# Designing a nanobody against a helix-turn-helix protein

The target is a helix-turn-helix domain-containing protein from Hyphomonadaceae.

Target sequence, possibly a single domain: MTLDQSVRQTVREEVQRILAELLPKQDNEYLTTQQVAELTGLSVSFFEVGRSMSAPNQPPHMKVGRRVLYKRADVEAWLEDRRRG

Starting nanobody, numbered sequentially along the chain: QVQLVESGGGLVQAGGSLRLSCAASGSDLEIKSMGWYRQAPGKQRELVAVINYLGFRWYADSVEGRSTISSDNAKNTVYLQLSSLKPEDTAVYYCNAVFLVDEVTGKLEEYWGQGTQVTVSS

Here is the predicted structure of the unmutated complex.
Amino acid sequence: MTLDQSVRQTVREEVQRILAELLPKQDNEYLTTQQVAELTGLSVSFFEVGRSMSAPNQPPHMKVGRRVLYKRADVEAWLEDRRRG
Amino acid sequence: QVQLVESGGGLVQAGGSLRLSCAASGSDLEIKSMGWYRQAPGKQRELVAVINYLGFRWYADSVEGRSTISSDNAKNTVYLQLSSLKPEDTAVYYCNAVFLVDEVTGKLEEYWGQGTQVTVSS
């Protein structure tokens, strides 16, 4: 494990703590668009343009105020389904 | 520093085919994904096709079934084969590449090519 992975884990934990206070109580981790890009290796532009054009075959998202959030499990499932096919 | 060089654009008759290429140079950094976007006059930039380092592939509905994205990782090059071209495909096509710029933080940066014109005549 690299120091990068340790740092990313710590930041993710802080974001998850804040999100748990703002969203319906669920046991799943939530990610920002930037964090989804880092998880998938795709660009922020991929997700932003995909939402703007209402493109099909995008991971589910939710809006909380002006913020866009993704469930980590949904993103991982989406990526795995698209990788096979 | 990083350069993305597109090629393969031009004027094509409706029903024809084109192969776009985009080569990334100027960096030894790991490429996480490459892809193609397009923008027609007066329209917003839209996704066309993307491929990432895991083999994930994505296509817009407008080109699904008549396009293929592929990569040559040894050459840091992505290709987009478009067939059954329509006048609606006329646009400037932009290459996009995503690099891992800091392995410690996992930070990614995206880069864009200058664009290549594709014009489909009826």

All structures and binding effects here come from computation rather than experiment.

## Round 1

Problem: The starting nanobody is the reference. Its Ser33 hydrogen-bonds to the target's Gly41 backbone, and its Glu110 to target Ser43 and Ser45. What does S33T/E110Q do?

Solution: Predicted affinity is far lower, and no reliable binding mode emerges. Threonine's extra methyl may crowd the target loop, or neutral glutamine may hold the serines less well.

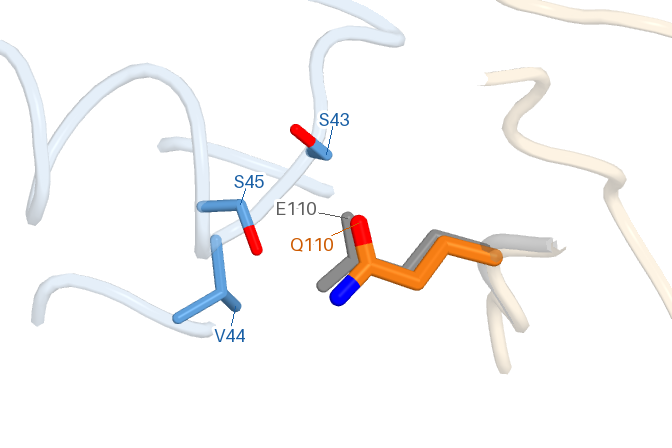
E110Q overlaid on the reference pose, with the old side chain gray, the new one orange and target Ser43, Val44 and Ser45 blue. Dashes in these pictures mark polar contacts in a single prediction; some don't hold up in repeat predictions, and the text doesn't count them.

## Round 2

Problem: V104M/E110Y changes two CDR3 residues: Val104, which lacks a steady contact, and the serine-binding Glu110. How does it fare?

Solution: The calculation strongly disfavors it and cannot place the nanobody confidently. Tyrosine probably substitutes poorly for a carboxylate accepting hydrogen bonds, though neither mutation is tested alone.

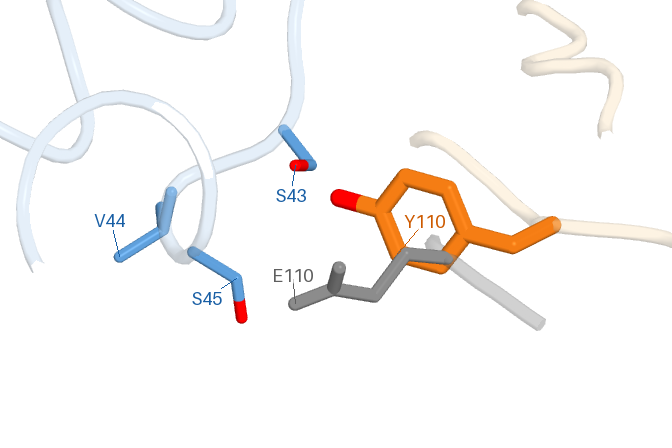
E110Y beside target Ser43, Val44 and Ser45.

## Round 3

Problem: Binder Val104 has no lasting partner, while Gly106 grazes target Glu38. What follows from V104A/G106R?

Solution: Predicted affinity is essentially unchanged, so the reference stays. Ala104 remains unengaged, and Arg106 only brushes target Glu38 despite their opposite charges.

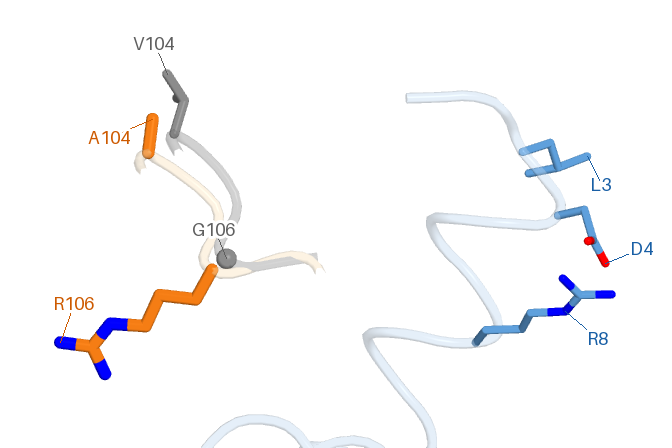
V104A/G106R with target Leu3, Asp4 and Arg8.

## Round 4

Problem: In CDR2, Phe56 lies against target Leu42, Phe46, Trp78, Leu79 and Arg82. F56E/T105R/G106D/E110Y replaces it, two peripheral residues and Glu110. What happens?

Solution: A large predicted loss follows, without a trustworthy pose. Charge probably suits this mostly hydrophobic patch poorly, but E110Y, shared with round 2, could also be responsible.

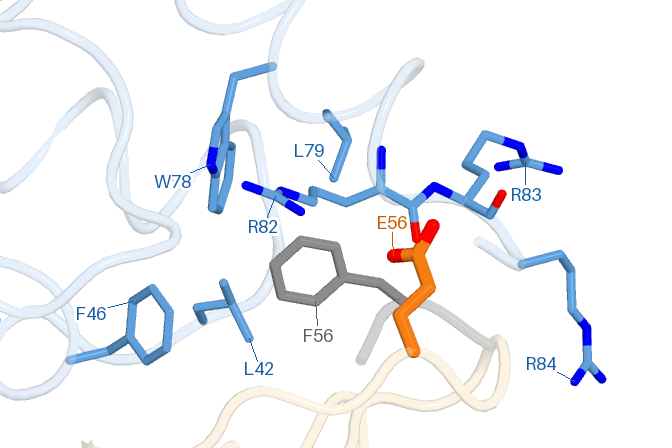
F56E with target Leu42, Phe46, Trp78 and Arg82.

## Round 5

Problem: Binder Arg57 and Gly106 lightly touch target Arg82 and Glu38, respectively. How does R57Q/G106F compare?

Solution: The calculation is roughly indifferent, and neither mutation is kept. The pose shifts, with Gln57 making a backbone hydrogen bond to target Arg82 and Phe106 meeting target Gln16. New contacts need not bring a net benefit.

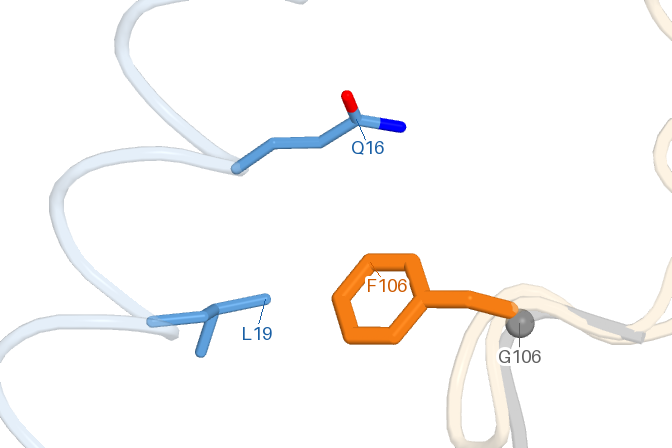
G106F near target Gln16 and Leu19, with the reference overlaid on the new pose.

## Round 6

Problem: Binder Phe56 covers the hydrophobic patch, and Leu108 in CDR3 rests on target Glu38 and Gly41. What is the effect of F56W/L108N?

Solution: The pair is predicted to boost binding and becomes the reference. Asn108 hydrogen-bonds to the target's Ala37 backbone and still touches Glu38, while Trp56 retains only target Arg82. An amide plausibly suits this polar helix end better than leucine, although the credit cannot be divided.

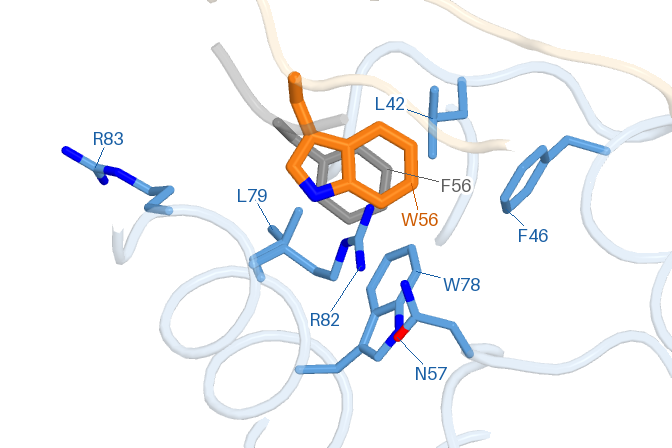
F56W with target Leu42, Phe46, Trp78 and Arg82.

## Round 7

Problem: In CDR1, Lys32 leans on target Gly41, and Ser33 bonds to that glycine's backbone. What does K32N/S33V bring?

Solution: It is predicted to destabilize the complex greatly, leaving the pose uncertain. Valine lacks serine's hydrogen-bonding hydroxyl, a likely cause, though losing lysine may contribute.

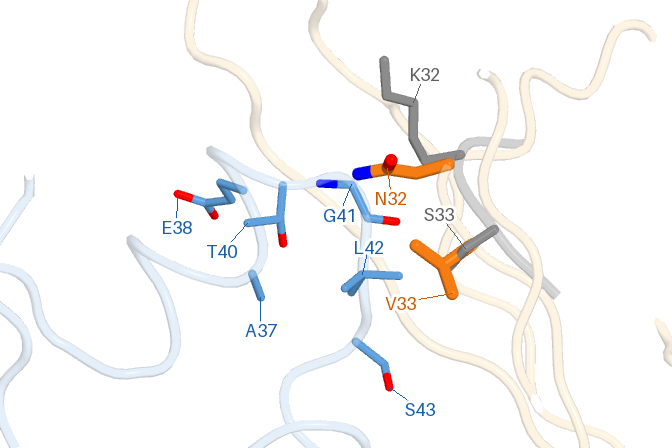
K32N/S33V overlaid on the reference pose near target Thr40, Gly41 and Leu42.

## Round 8

Problem: Binder Asn52 and Asn108 hydrogen-bond to the target backbone at Thr40 and Ala37, respectively. How does N52G/N108Y perform?

Solution: Predicted affinity is much lower, with no dependable pose. Both amides disappear, which may loosen the grip on the target's backbone.

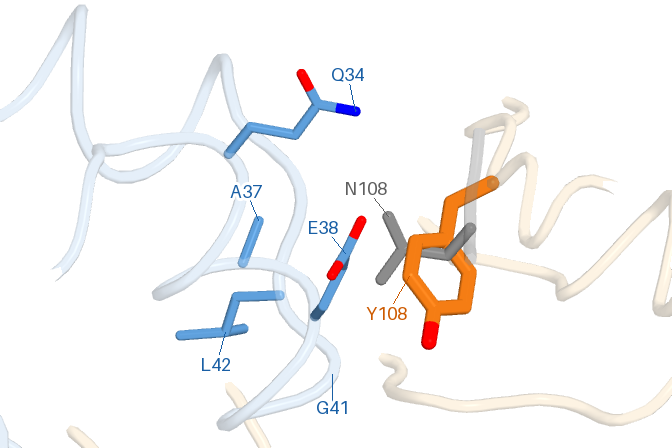
N108Y with target Gln34, Ala37 and Glu38.

## Round 9

Problem: Binder Trp56 touches target Arg82, and Val98 in CDR3 touches target Ser43. What results from W56F/V98A?

Solution: A predicted gain makes this the reference. Phe56 reaches target Leu42, Phe46, Trp78 and Arg82, and Ala98 still meets Ser43. Binder Asn96 gains a hydrogen bond to target Ser43, and binder Asn108 gains one to the target's Leu42 backbone while leaving Glu38. Smaller alanine may let CDR3 settle closer, but renewed aromatic packing could matter too.

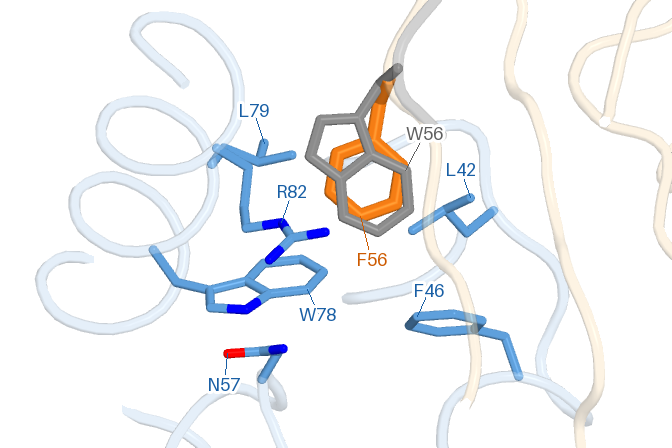
W56F with target Leu42, Phe46, Trp78 and Arg82.

## Round 10

Problem: Binder Asn52 bonds to the target's Thr40 backbone, Leu54 skims target Arg83, Phe56 occupies the hydrophobic patch, and Val104 is unengaged. What about N52D/L54M/F56W/V104R?

Solution: This combination is favored by the calculation and carried forward as the reference. Asp52 forms a salt bridge with target Arg82, and Trp56 keeps the partners phenylalanine had. Met54 and Arg104 make no steady contact. The charge pair is a plausible contributor, though never isolated.

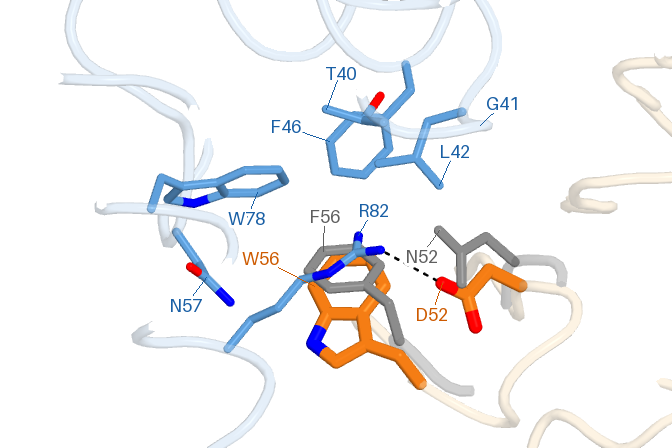
N52D/F56W with target Thr40, Phe46, Trp78 and Arg82.

## Round 11

Problem: Binder Ser33 sits against target Gly41 and Leu42, and Lys107 against target Glu38. How does S33L/K107Q turn out?

Solution: It is predicted to diminish binding sharply, and no convincing pose remains. Leucine adds bulk and removes a hydroxyl, probably disturbing the fit. Losing positive charge near target Glu38 may also hurt.

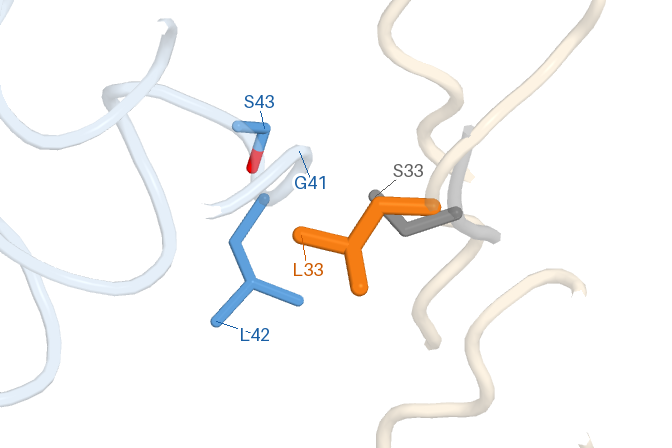
S33L overlaid on the reference pose beside target Gly41, Leu42 and Ser43.

## Round 12

Problem: Binder Lys32 contacts target Gly41, while Val50 in CDR2 contacts target Phe46. What does K32A/V50H do?

Solution: The predicted loss is large. Ala32 hardly reaches target Gly41, although His50 still meets Phe46. Binder Trp58 and Asn108 lose packing against target Pro56 and Glu38, respectively. Larger, more polar histidine may fit poorly, while alanine offers little contact surface.

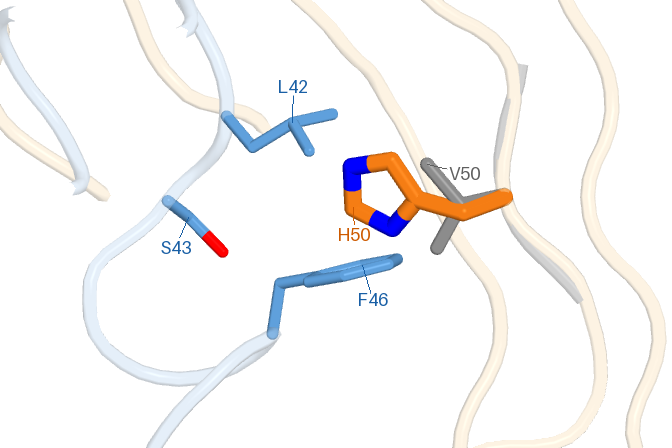
V50H near target Leu42 and Phe46, with the reference overlaid on the new pose.

## Round 13

Problem: Binder Met54 is unengaged, Trp56 covers the hydrophobic patch, Ala98 touches target Ser43, and Asn108 hydrogen-bonds with target Gln34, Ala37 and Leu42. How does M54L/W56F/A98N/N108L fare?

Solution: It is heavily disfavored by the calculation. Asn98 bonds to the target's Gly41 and Leu42 backbone, but Leu108 makes no hydrogen bonds. Phe56 moves to target Arg83, which Leu54 grazes, and binder Tyr37 loses its bond to target Ser43. The disruptions apparently outweigh the new bonds.

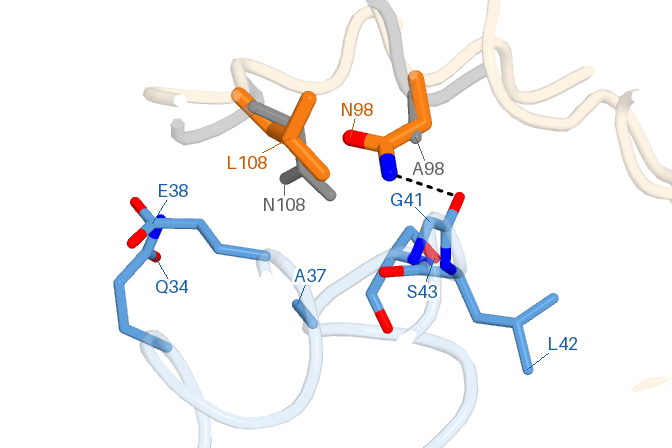
A98N/N108L with target Ala37, Gly41, Leu42 and Ser43.

## Round 14

Problem: Binder Asn96 and Glu110 hydrogen-bond to target Ser43 and Ser45, respectively. What follows from N96Y/E110Y?

Solution: Predicted affinity is far lower, with no reliable placement. Bulky rings probably cannot reproduce the original hydrogen-bond geometry.

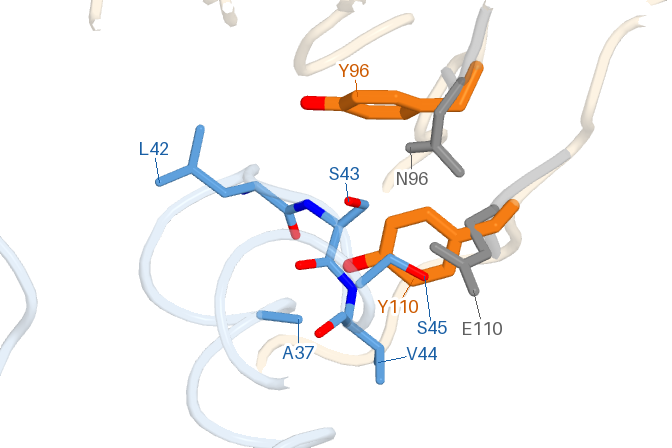
N96Y/E110Y overlaid on the reference pose beside target Ser43 and Ser45.

## Round 15

Problem: Binder Val50 and Trp56 both touch target Phe46 in the hydrophobic patch. How does V50I/W56F compare?

Solution: The pair is predicted to destabilize the complex. Ile50 only brushes target Leu42 and Phe46, Phe56 shifts to target Arg83, and binder Tyr37 loses its bond to target Ser43. Since phenylalanine fits in round 9, isoleucine's bulk or the changed surroundings may be responsible.

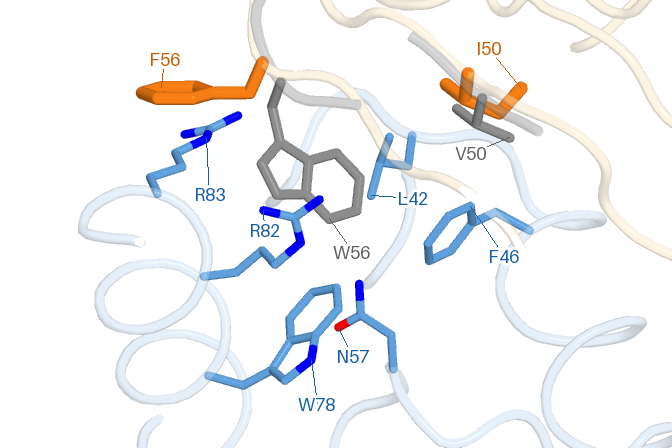
V50I/W56F with target Leu42, Phe46, Arg82 and Arg83.

## Round 16

Problem: Binder Asp52 pairs with target Arg82, and Asn96 bonds to target Ser43. What is the effect of D52Q/N96Q?

Solution: The result is a predicted loss. Gln52 trades the salt bridge for a bond to the target's Thr40 backbone. Gln96 still bonds to target Ser43, but binder Tyr37 and Ala98 lose their interactions with that serine. Lost charge or added length could explain this.

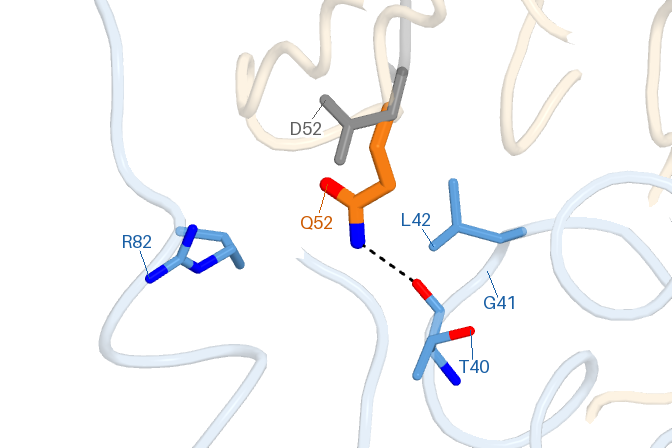
D52Q with target Thr40, Leu42 and Arg82.

## Round 17

Problem: N96T/E110T puts threonine at two binder positions that hydrogen-bond to target Ser43 and Ser45. What happens?

Solution: The calculation strongly disfavors it and finds no credible pose. Threonine is polar, but may be too short to reach these partners.

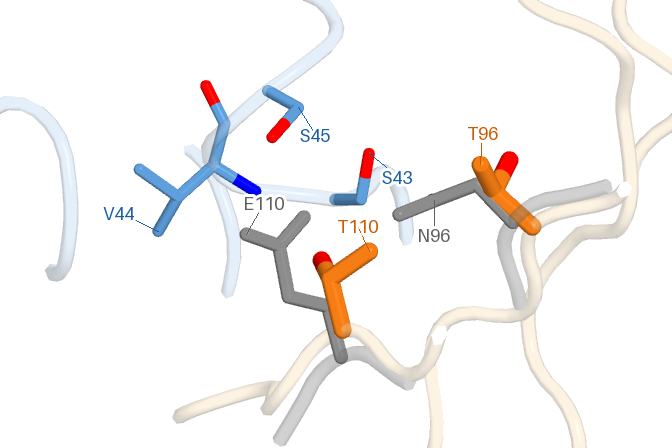
N96T/E110T overlaid on the reference pose beside target Ser43, Val44 and Ser45.

## Round 18

Problem: Binder Ser33 bonds to the target's Gly41 backbone, and Lys107 rests against target Glu38. What does S33P/K107N bring?

Solution: It is predicted to diminish binding greatly, leaving the pose unresolved. Proline removes the hydroxyl and may distort CDR1, though the lysine is lost as well.

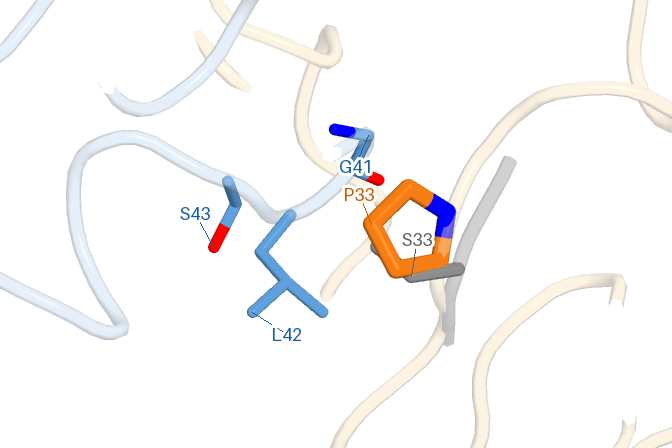
S33P overlaid on the reference pose beside target Gly41, Leu42 and Ser43.

## What this target wants

The best design comes from round 10. It carries N52D/L54M/F56W/V98A/V104R/L108N, and its predicted affinity is far higher than the starting nanobody's.

Final sequence: QVQLVESGGGLVQAGGSLRLSCAASGSDLEIKSMGWYRQAPGKQRELVAVIDYMGWRWYADSVEGRSTISSDNAKNTVYLQLSSLKPEDTAVYYCNAAFLVDERTGKNEEYWGQGTQVTVSS

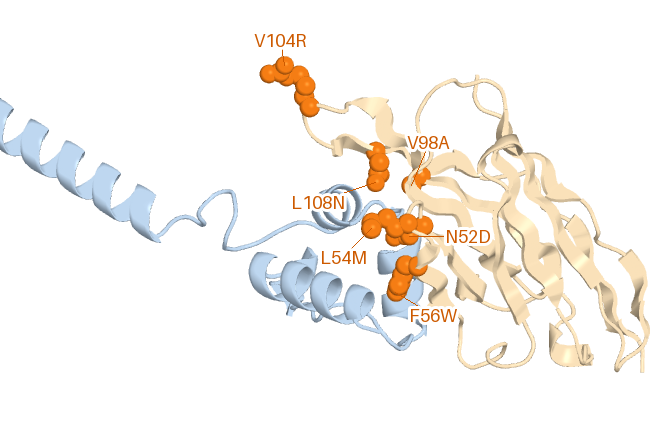
The final complex, with the target pale blue, the binder pale orange and side chains differing from the start as orange spheres.

Along the target's Ala37 to Ser45 stretch, the predictions favor precisely sized hydrogen-bonding partners: binder Ser33, Tyr37, Asn96, Asn108 and Glu110, accompanied by small Ala98. Around target Phe46, they favor compact Val50, Trp58 and an aromatic residue at binder position 56, where the better ring appears to depend on context. Binder Asp52 complements target Arg82, while binder positions 104 and 106 seem tolerant.

The predictions disfavor every variant replacing binder Ser33 or Glu110, even conservatively. They also disfavor those that enlarge Val50, put a negative charge at position 56, or replace Lys32, Asn96, Lys107 or Asn108. Because mutations always come in groups, these single-position preferences remain inferences.